# Side-chain swaps in a minibinder against a HicB-like antitoxin protein

The target was a protein from Leptotrichiaceae containing a HicB-like antitoxin domain, and the sequence used may represent only one domain of it. The binding site combined strands and helices bearing hydrophobic side chains with a largely acidic set of polar residues.

Target sequence: MILIYPAIFFEEEVGGYSVFFPGFPCATQGENINDAFYMATEFLGIQLNDYYEEHKEFPTPLDINKIDVEEFMKKELNSTDEEIKNAKYFKTLVPIDYYRFLKLSDKKIIRKNVSIPRWLNKIGKRNNINFSKVLKEALMKELGIDDIDENYIM

Starting minibinder, 71 residues: GIIDELLDKLDRAIQRYDKYSVQAEKAAKKYVETGKETAKNLTEILLSNVNSLYELILKTIDQIEEEVAKQ

Backbone model:
């Protein structure tokens, strides 16, 4: 499940980026642009997980085209006029594959009681079917979750 | 069981607390170096998250105590 939230990236004079998500109490930083996107995705996932754990709907993303960065700096960050004048920033969309985030952050295996037709159980056992593996793969397919753990999303 | 789920929740909360604490320390050092309001605000947001995670840890411990008392 892909979720996309707008963020503001501020270039730091000392190097790296500060990242703020308007409408969220979510902010982070990275040593360079790649690290900043990695940290932004990770911290976005952590913030969304509070909603997920509480069975709440995820917040509606703001319209990136309606985000006024200088107004955000003035009102939300209490930036001085000089800081606003000299700021180097850009707005961008930060995507997160939320189900992949969950898969990577919670690897615990549980037991689930399920019912299947007796004829299907007999055939499955005779053919040495790994029921747990088949169930996992079928659920991942139904939910649109792939098994790409080491791919970097650009 | 329910206690195992609470222990997993506790472990995740502790790991997140550590991640936010590291980020907060980095942001605080930048604020000391620059004195900029944006660095101060970044630090405050990160520390607010640290505090929220601390409260979650304590609440989860209380929930574990309640479940142990039922045994």
């Amino acid at each position: 499940m892909i979720l996309i939230y707008p963020a503001i990236f501020f270039e730091e004079e000392v190097g790296g980026y500060s990242v703020f998500f308007p409408g969220f109490p979510c902010a982070t930083q990275g040593e360079n642009i790649n690290d900043a996107f990695y940290m932004a995705t990770e911290f976005l996932g952590i913030q969304l997980n509070d909603y997920y754990e509480e069975h709440k709907e995820f917040p509606t993303p703001l319209d990136i085209n309606k985000i006024d960065v200088e107004e955000f700096m003035k009102k939300e960050l209490n930036s001085t006029d000089e800081e606003i004048k000299n700021a180097k920033y850009f707005k961008t969309l930060v995507p997160i594959d939320y189900y992949r985030f969950l898969k990577l952050s919670d690897k615990k295996i549980i037991r689930k009681n399920v019912s299947i037709p007796r004829w299907l159980n007999k055939i499955g056992k005779r053919n040495n079917i790994n029921f747990s593996k088949v169930l996992k793969e079928a659920l991942m397919k139904e939910l649109g979750i792939d098994d790409i753990d080491e791919n970097y999303i650009m | 069981g329910i206690i195992d789920e609470l222990l997993d929740k506790l472990d995740r909360a502790i790991q997140r607390y550590d991640k936010y604490s590291v980020q907060a320390e980095k942001a605080a050092k930048k604020y000391v170096e620059t004195g900029k309001e944006t660095a101060k605000n970044l630090t405050e947001i990160l520390l607010s998250n640290v505090n929220s995670l601390y409260e979650l840890i304590l609440k989860t411990i209380d929930q574990i105590e309640e479940e142990v008392a039922k045994q």

All structures and outcomes described here came from computation, and none was measured.

The starting binder engaged the site with two helices. Helix 1 lay along the target's helical residues Met39, Glu42, Phe43 and Ile46, while helix 2 covered the target's strand residues Phe20, Ala27, Thr28 and Gln29 and reached its Leu77 and Glu83. Each step applied one or two swaps to the best design so far, called the baseline, and was ranked against it. Swaps always refer to binder residues.

## 1. Gln23Arg

Relative to the baseline, Gln23Arg made the design a poorer predicted binder. In helix 1, Gln23 had hydrogen-bonded to target Thr28 and Gln29 while resting against target Met39 and Phe43. The arginine variant could not be placed reliably, leaving its contacts unknown, but a long, charged side chain plausibly suited this partly hydrophobic junction poorly. The swap was dropped.

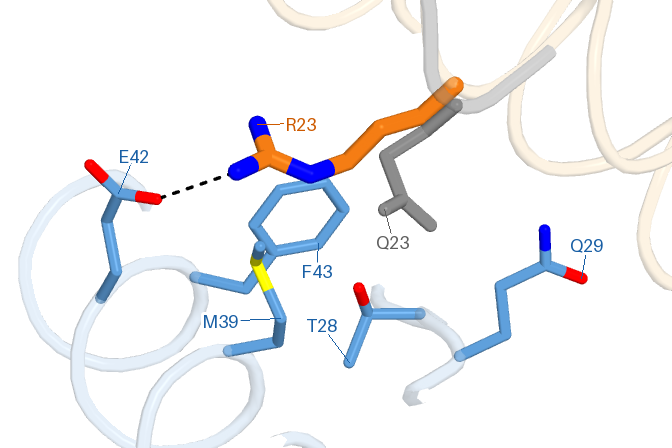
Gln23Arg near target Thr28, Gln29, Met39 and Phe43, with the old side chain in gray, the new one in orange and target residues in blue. These views use one predicted model apiece and draw its polar contacts as dashes; some don't hold up in repeat predictions, and the text doesn't count them.

## 2. Gln23Lys and Lys36Glu

With Gln23Lys and Lys36Glu in place, the binder was predicted to underperform the baseline by a wide margin. Its position on the target was uncertain. Besides replacing the hydrogen-bonding glutamine, the pair reversed the charge of Lys36, a loop residue that had formed a salt bridge with target Glu13 and lain against target Glu83. A glutamate could be repelled by both, although this step alone could not apportion the loss. Neither swap was kept.

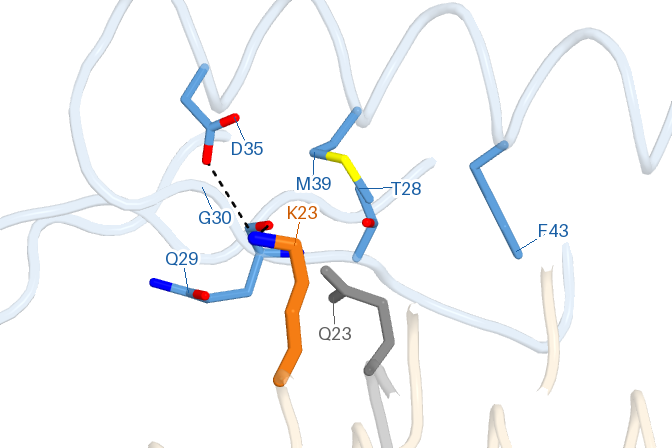
Gln23Lys with target Thr28, Gln29, Gly30, Asp35, Met39 and Phe43.

## 3. Gln23Lys

Modelled engagement of the target by the Gln23Lys variant waned, and the starting design remained the baseline. As with arginine, no dependable binding arrangement emerged, suggesting that long cationic side chains could not take over the glutamine's role beside target Gln29. The decline was smaller than in step 2, which implied that Lys36Glu had added harm of its own in that pairing.

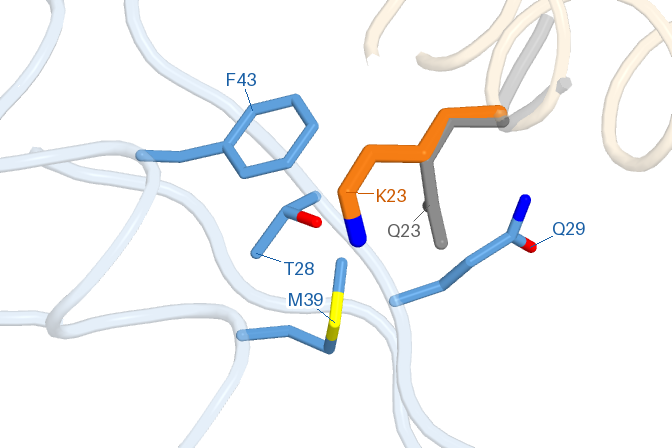
The Gln23Lys variant laid onto the earlier design's pose, with target Thr28, Gln29, Met39 and Phe43.

## 4. Tyr20Val and Glu37Ser

Under Tyr20Val and Glu37Ser, predicted binding was better, and both swaps entered the baseline. In helix 1, valine kept the tyrosine's contact with target Phe43 but gave up target Ile46 and a hydrogen bond to target Gln47. At the start of helix 2, serine preserved a backbone hydrogen bond to target Glu83, added hydrogen bonds to target Ser79 and Glu83, and settled against target Leu77 in place of Asn78.

Elsewhere, binder Thr38 gained contacts with target Phe10 and Glu12, and binder Arg12 paired with target Asp106, while binder Arg16 and Lys26 lost polar links. Replacing an acid beside target Glu83 with a small hydroxyl side chain may have allowed a closer fit, but neither swap was tested alone.

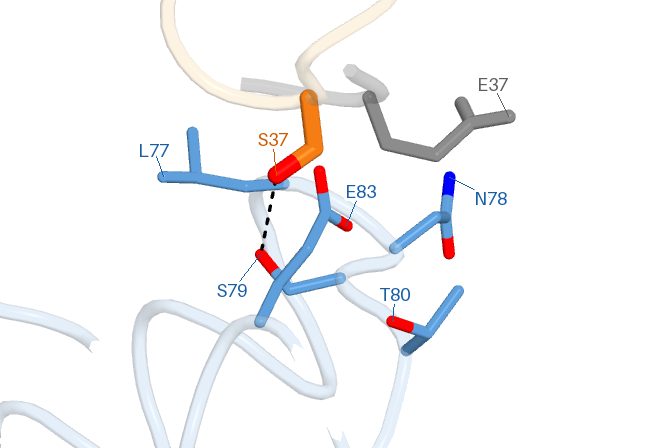
Glu37Ser with target Leu77, Asn78, Ser79, Thr80 and Glu83.

## 5. Leu42Phe

The Leu42Phe variant was expected to bind far less avidly than the baseline. Leu42, in helix 2, had sat against the target strand at Ala27, Thr28 and Gln29. No trustworthy placement was obtained with phenylalanine. One reasonable inference was that the strand left too little room for a larger, rigid ring, however hydrophobic. Leucine was retained.

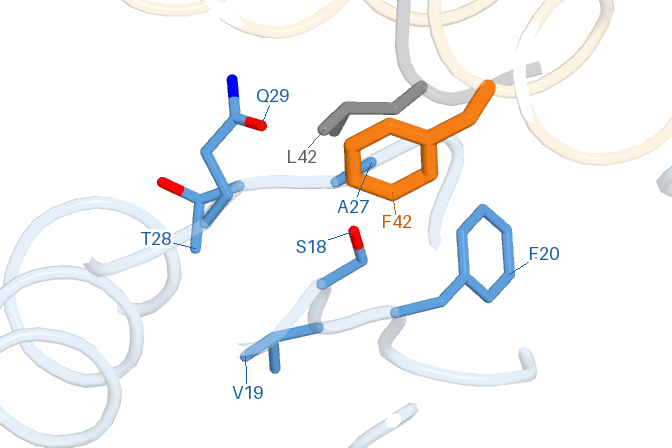
Leu42Phe with target Ser18, Phe20, Ala27, Thr28 and Gln29.

## 6. Ser37Asn

Compared with the baseline, Ser37Asn gave a poorer binder in the prediction and was discarded. Asparagine still hydrogen-bonded to target Glu83, but it engaged target Asn78 instead of Leu77 and Ser79. Binder Lys30 and Thr34 also lost contact with target Val14, as did binder Thr38 with target Phe10. The larger side chain may have displaced this end of the binder, consistent with the earlier glutamate having also contacted target Asn78.

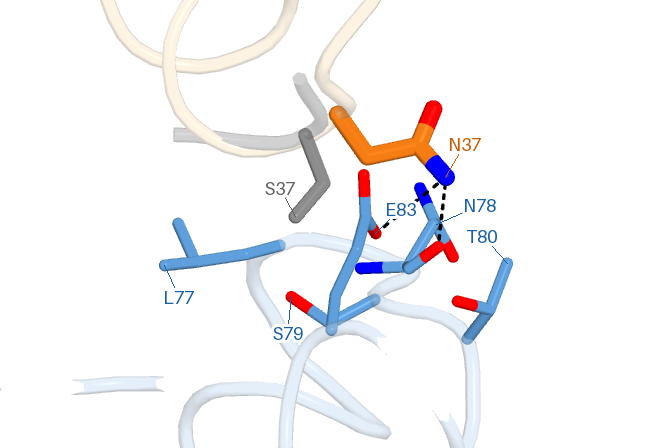
Ser37Asn with target Leu77, Asn78, Ser79 and Glu83.

## 7. Asp4Thr and Lys36Thr

With Asp4Thr and Lys36Thr in place, the binder matched the baseline in computed binding, and neither swap was adopted. Asp4, early in helix 1, had only grazed target Lys108, and its replacement made no lasting contact. In the loop, threonine exchanged the lysine's contact with target Glu83 for glancing approaches to target Glu12 and Glu83. Position 36 thus appeared not to need a positive charge, even though a negative one had seemed costly.

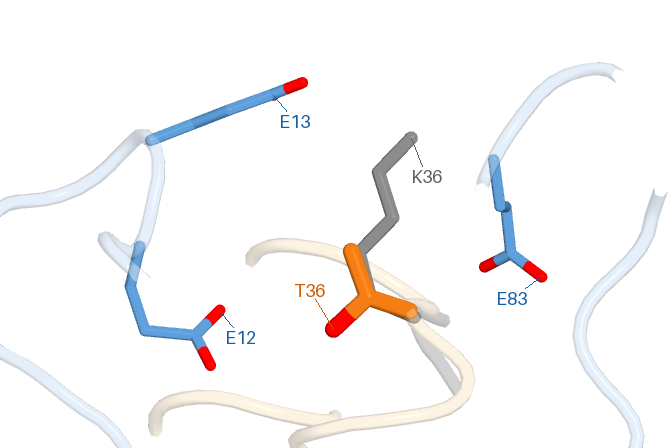
Lys36Thr with target Glu12, Glu13 and Glu83.

## 8. Arg16Met

Predicted engagement by the Arg16Met variant persisted essentially unchanged, so arginine stayed. Methionine lay against target Ile46 and Asn49 just as arginine had, while binder Val20 reached target Ile46 and binder Thr38 reached target Phe20. The result suggested that the nonpolar stem of arginine, which methionine resembles, had been doing much of the work at this helix 1 position.

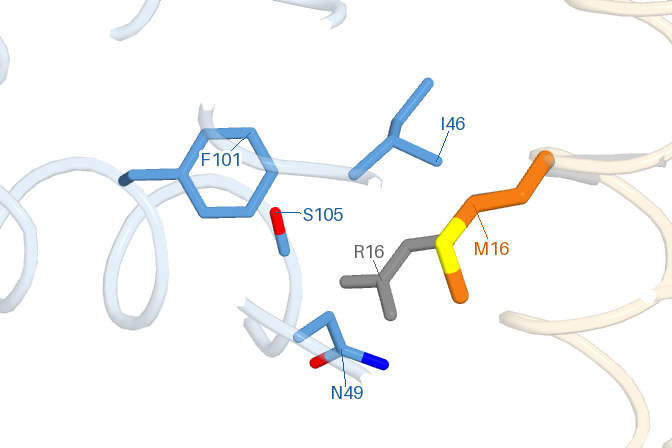
Arg16Met with target Ile46, Asn49, Phe101 and Ser105.

## 9. Arg16Tyr

Under Arg16Tyr, modelled binding was better, and the variant became the baseline. Tyrosine maintained the contacts with target Ile46 and Asn49 and extended them to target Phe101. Binder Val20 also gained target Ile46, and binder Ile45 gained target Pro25. The broad ring probably covered this hydrophobic patch more fully than arginine or methionine, neither of which had engaged target Phe101.

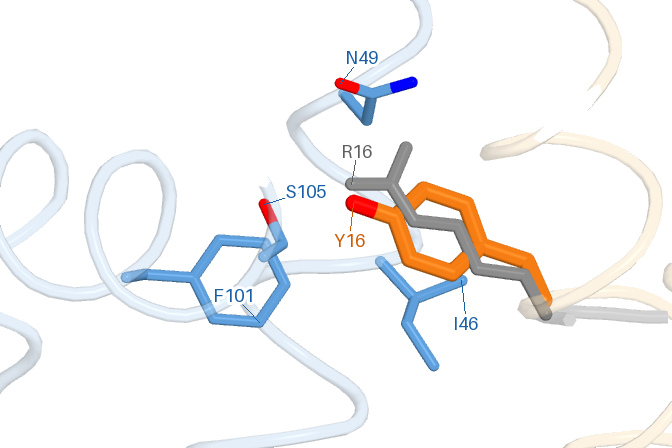
Arg16Tyr with target Ile46, Asn49, Phe101 and Ser105.

## 10. Thr38Ile

The Thr38Ile variant was predicted to bind about as well as the baseline and was not carried forward. In helix 2, Thr38 had touched target Phe10 and Phe20 and hydrogen-bonded to target Glu12. Isoleucine kept the aromatic neighbours and added target Met73 but lacked the hydroxyl for that bond. Binder Lys30 moved from target Val14 to a salt bridge with Glu12. These gains and losses may have cancelled.

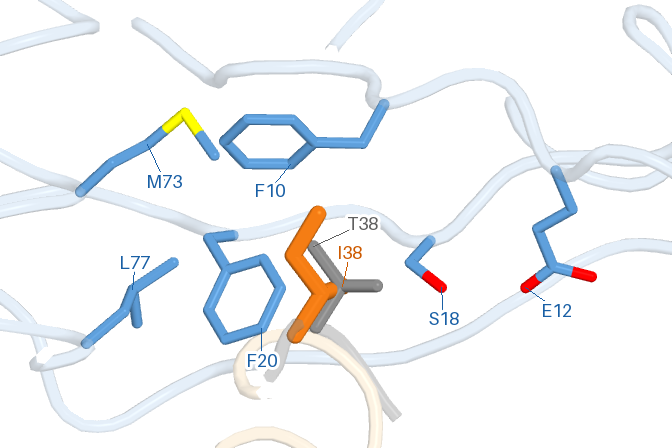
Thr38Ile with target Phe10, Glu12, Phe20 and Met73.

## 11. Tyr16Lys

Relative to the baseline, Tyr16Lys produced an equivalent predicted binder, and tyrosine was retained. Lysine lost target Phe101 but still lay along target Ile46 and Asn49, adding a hydrogen bond to the latter and a salt bridge to target Asp50. Polar bonds apparently compensated for the aromatic contact. Charge alone was an unlikely explanation, because arginine had ranked below tyrosine, so the placement of the charged group may have mattered.

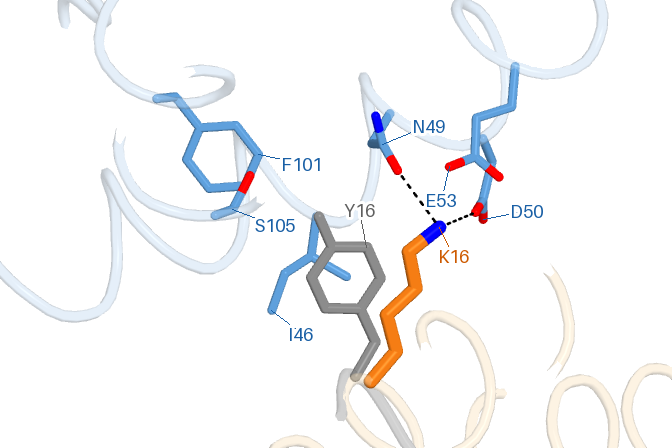
Tyr16Lys with target Ile46, Asn49, Asp50 and Phe101.

## 12. Glu33Asp

With Glu33Asp in place, the binder was computed to perform on a par with the baseline, which stood. Glu33, near the end of helix 1, had merely brushed target Val14, and the shorter aspartate had no persistent partner. There was evidently little interaction here to lose.

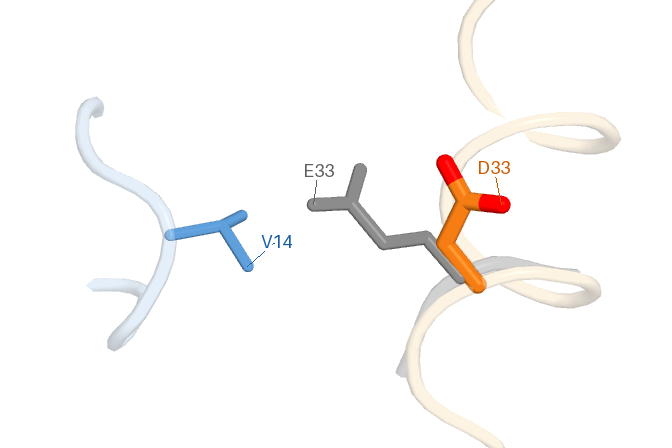
Glu33Asp with target Val14.

## 13. Gln23His

Modelled engagement by the Gln23His variant held steady, and glutamine was kept. Histidine preserved the backbone hydrogen bond to target Gln29 and the contacts with target Met39 and Phe43, though not the glutamine's other bonding to Gln29. Nearby, binder Lys26 gained a salt bridge to target Glu31. Being polar, shorter and mostly uncharged, histidine probably fitted where lysine and arginine had not.

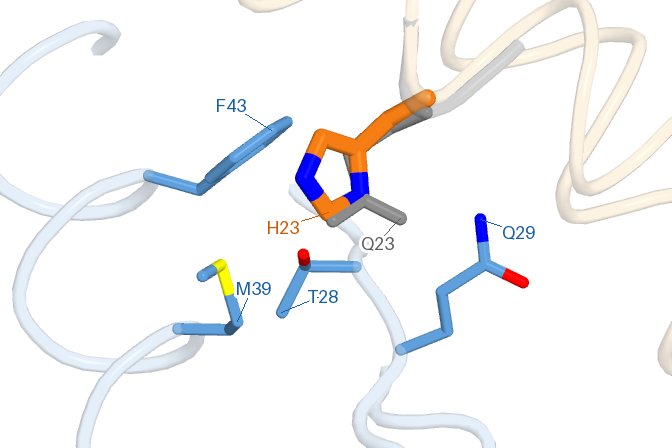
Gln23His with target Thr28, Gln29, Met39 and Phe43.

## 14. Tyr16Lys and Thr38Ile

Under Tyr16Lys and Thr38Ile together, predicted binding was essentially unaffected. Each residue behaved as it had alone: lysine traded target Phe101 for polar bonds to target Asn49 and Asp50, and isoleucine traded the hydrogen bond to target Glu12 for contact with target Met73. Combining the neutral exchanges revealed no cooperation between them, and the baseline was unchanged.

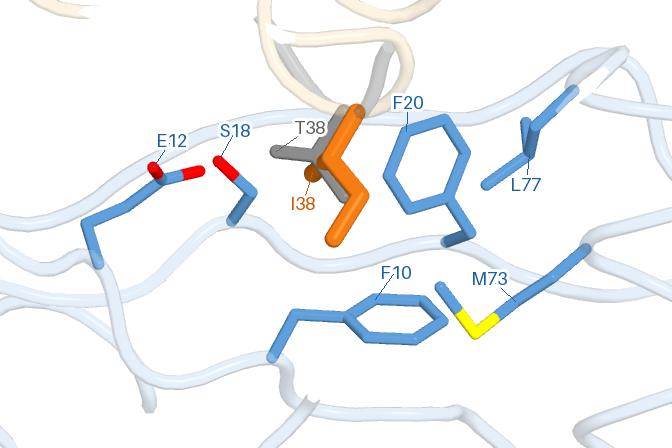
Thr38Ile with target Phe10, Glu12, Phe20, Met73 and Leu77.

## 15. Leu56Arg

The Leu56Arg variant was expected to bind more avidly than the baseline and replaced it. Leu56, late in helix 2, had made only marginal contact with target Asp50, whereas arginine hydrogen-bonded to target Asn49. A long polar side chain seemed better matched to this edge of the site. The acidity of target Asp50 and Glu53 may also have favored a positive charge, although Arg56 formed no salt bridge in the model.

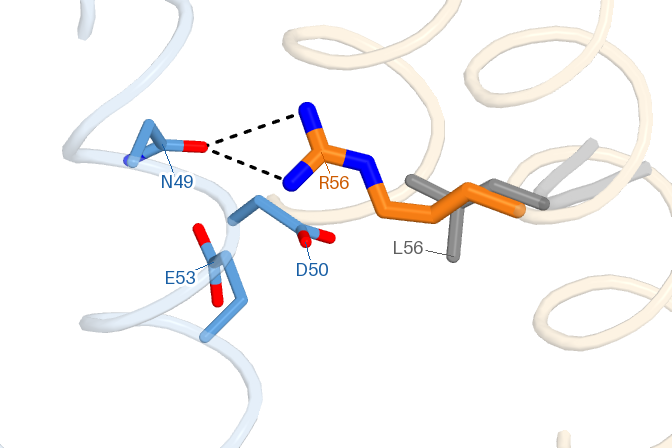
Leu56Arg with target Asn49, Asp50 and Glu53.

## 16. Lys59His

Against the baseline, Lys59His yielded a comparable predicted binder and was not adopted. Lys59, further along helix 2, had formed a salt bridge with target Glu54, while histidine found no stable contact. The bridge apparently contributed little, as is common for peripheral ion pairs that compete with water.

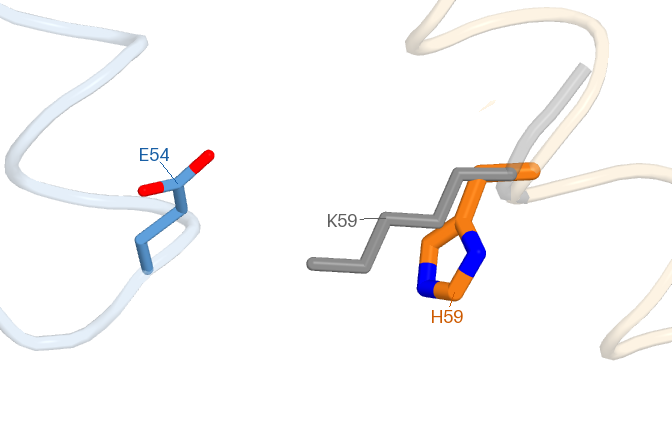
Lys59His with target Glu54.

## 17. Gln23Asn

With Gln23Asn in place, the binder equalled the baseline in modelled binding, and glutamine remained. The shorter amide lost target Met39 but still touched target Phe43 and hydrogen-bonded to target Thr28 and the backbone of Gln29. Together with the histidine result, this suggested that position 23 accepted several neutral polar residues able to maintain a link to the target strand.

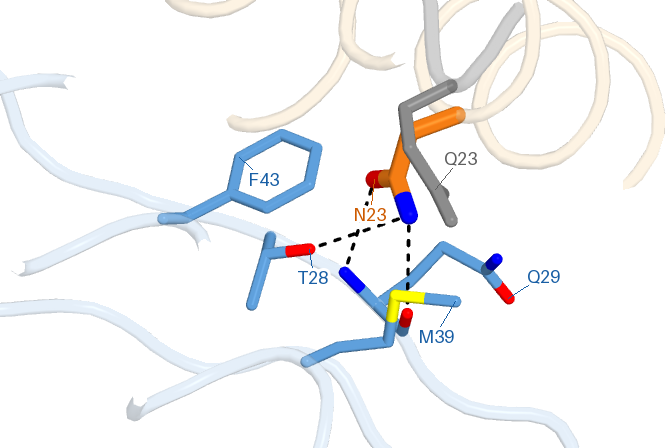
Gln23Asn with target Thr28, Gln29, Met39 and Phe43.

## 18. Lys26Met and Ile45Lys

Predicted engagement by the variant carrying Lys26Met and Ile45Lys weakened, and both swaps were dropped. Position 26, in helix 1, only skimmed the target before and after. In helix 2, Ile45 had covered target Phe20, Pro25 and Ala27, and lysine lost Pro25 while gaining a salt bridge to target Glu76. Hydrogen bonds from binder Gln23 to target Gln29 and from binder Asn49 to the backbone of target Pro25 also disappeared. Placing a charge on a hydrophobic patch was a plausible cause, but the swaps were not separated.

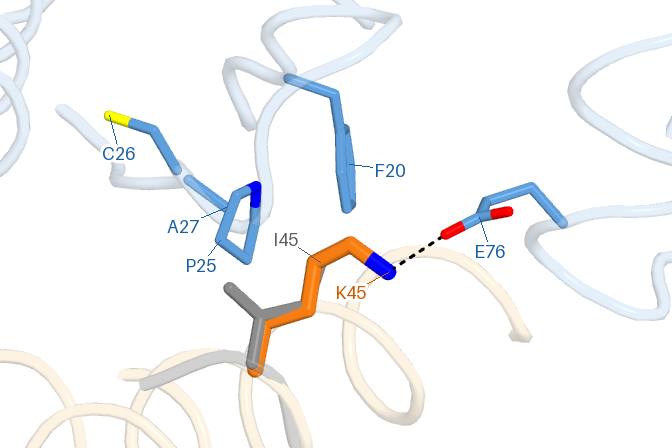
Ile45Lys with target Phe20, Pro25, Ala27 and Glu76.

## 19. Ile45Val

Under Ile45Val, computed binding was about the same, and isoleucine was retained. The smaller valine kept target Ala27 and met target Cys26, while giving up target Phe20 and Pro25. Losing those contacts was therefore tolerable, which suggested that nonpolar character mattered more at position 45 than exact reach.

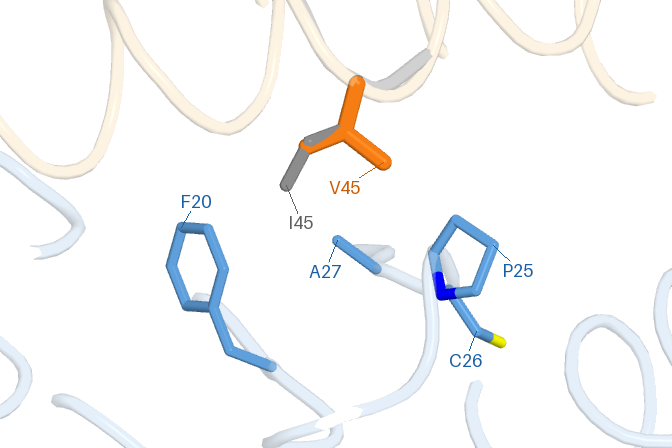
Ile45Val with target Phe20, Pro25, Cys26 and Ala27.

## The best design and the target's preferences

The best design was the variant from step 15, which carried Arg16Tyr, Tyr20Val, Glu37Ser and Leu56Arg. It was predicted to bind far better than the start, and its interface was modelled with confidence.

Final sequence: GIIDELLDKLDRAIQYYDKVSVQAEKAAKKYVETGKSTAKNLTEILLSNVNSLYERILKTIDQIEEEVAKQ

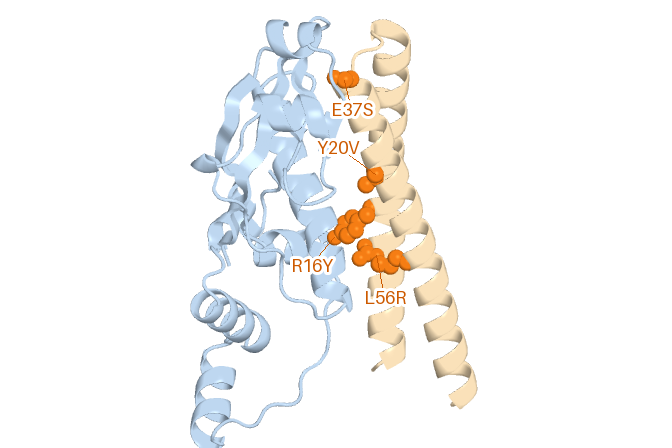
The whole final complex, with the target in pale blue, the binder in pale orange and the side chains that differ from the start as orange spheres.

The predictions favored aliphatic side chains against the target's strands, with leucine at binder position 42 and isoleucine or valine at 45. Binder position 23 called for a neutral polar residue (glutamine, histidine or asparagine) that could bond to target Gln29 while touching target Phe43. At binder position 16, tyrosine reaching target Phe101 and lysine reaching target Asp50 served about equally. Serine was preferred at binder position 37, beside target Ser79 and Glu83, although its gain over glutamate was seen only together with valine at position 20. Arginine was favored over leucine at binder position 56, and position 38 accepted threonine or isoleucine against target Phe10 and Phe20.

The swaps tried at binder positions 4, 33 and 59 made little predicted difference. The predictions argued against lysine or arginine at binder position 23, phenylalanine at 42 and asparagine at 37. On the less direct evidence of paired swaps, they also disfavored an acid at binder position 36, near the target's glutamates, and a lysine at 45, over its hydrophobic strand surface.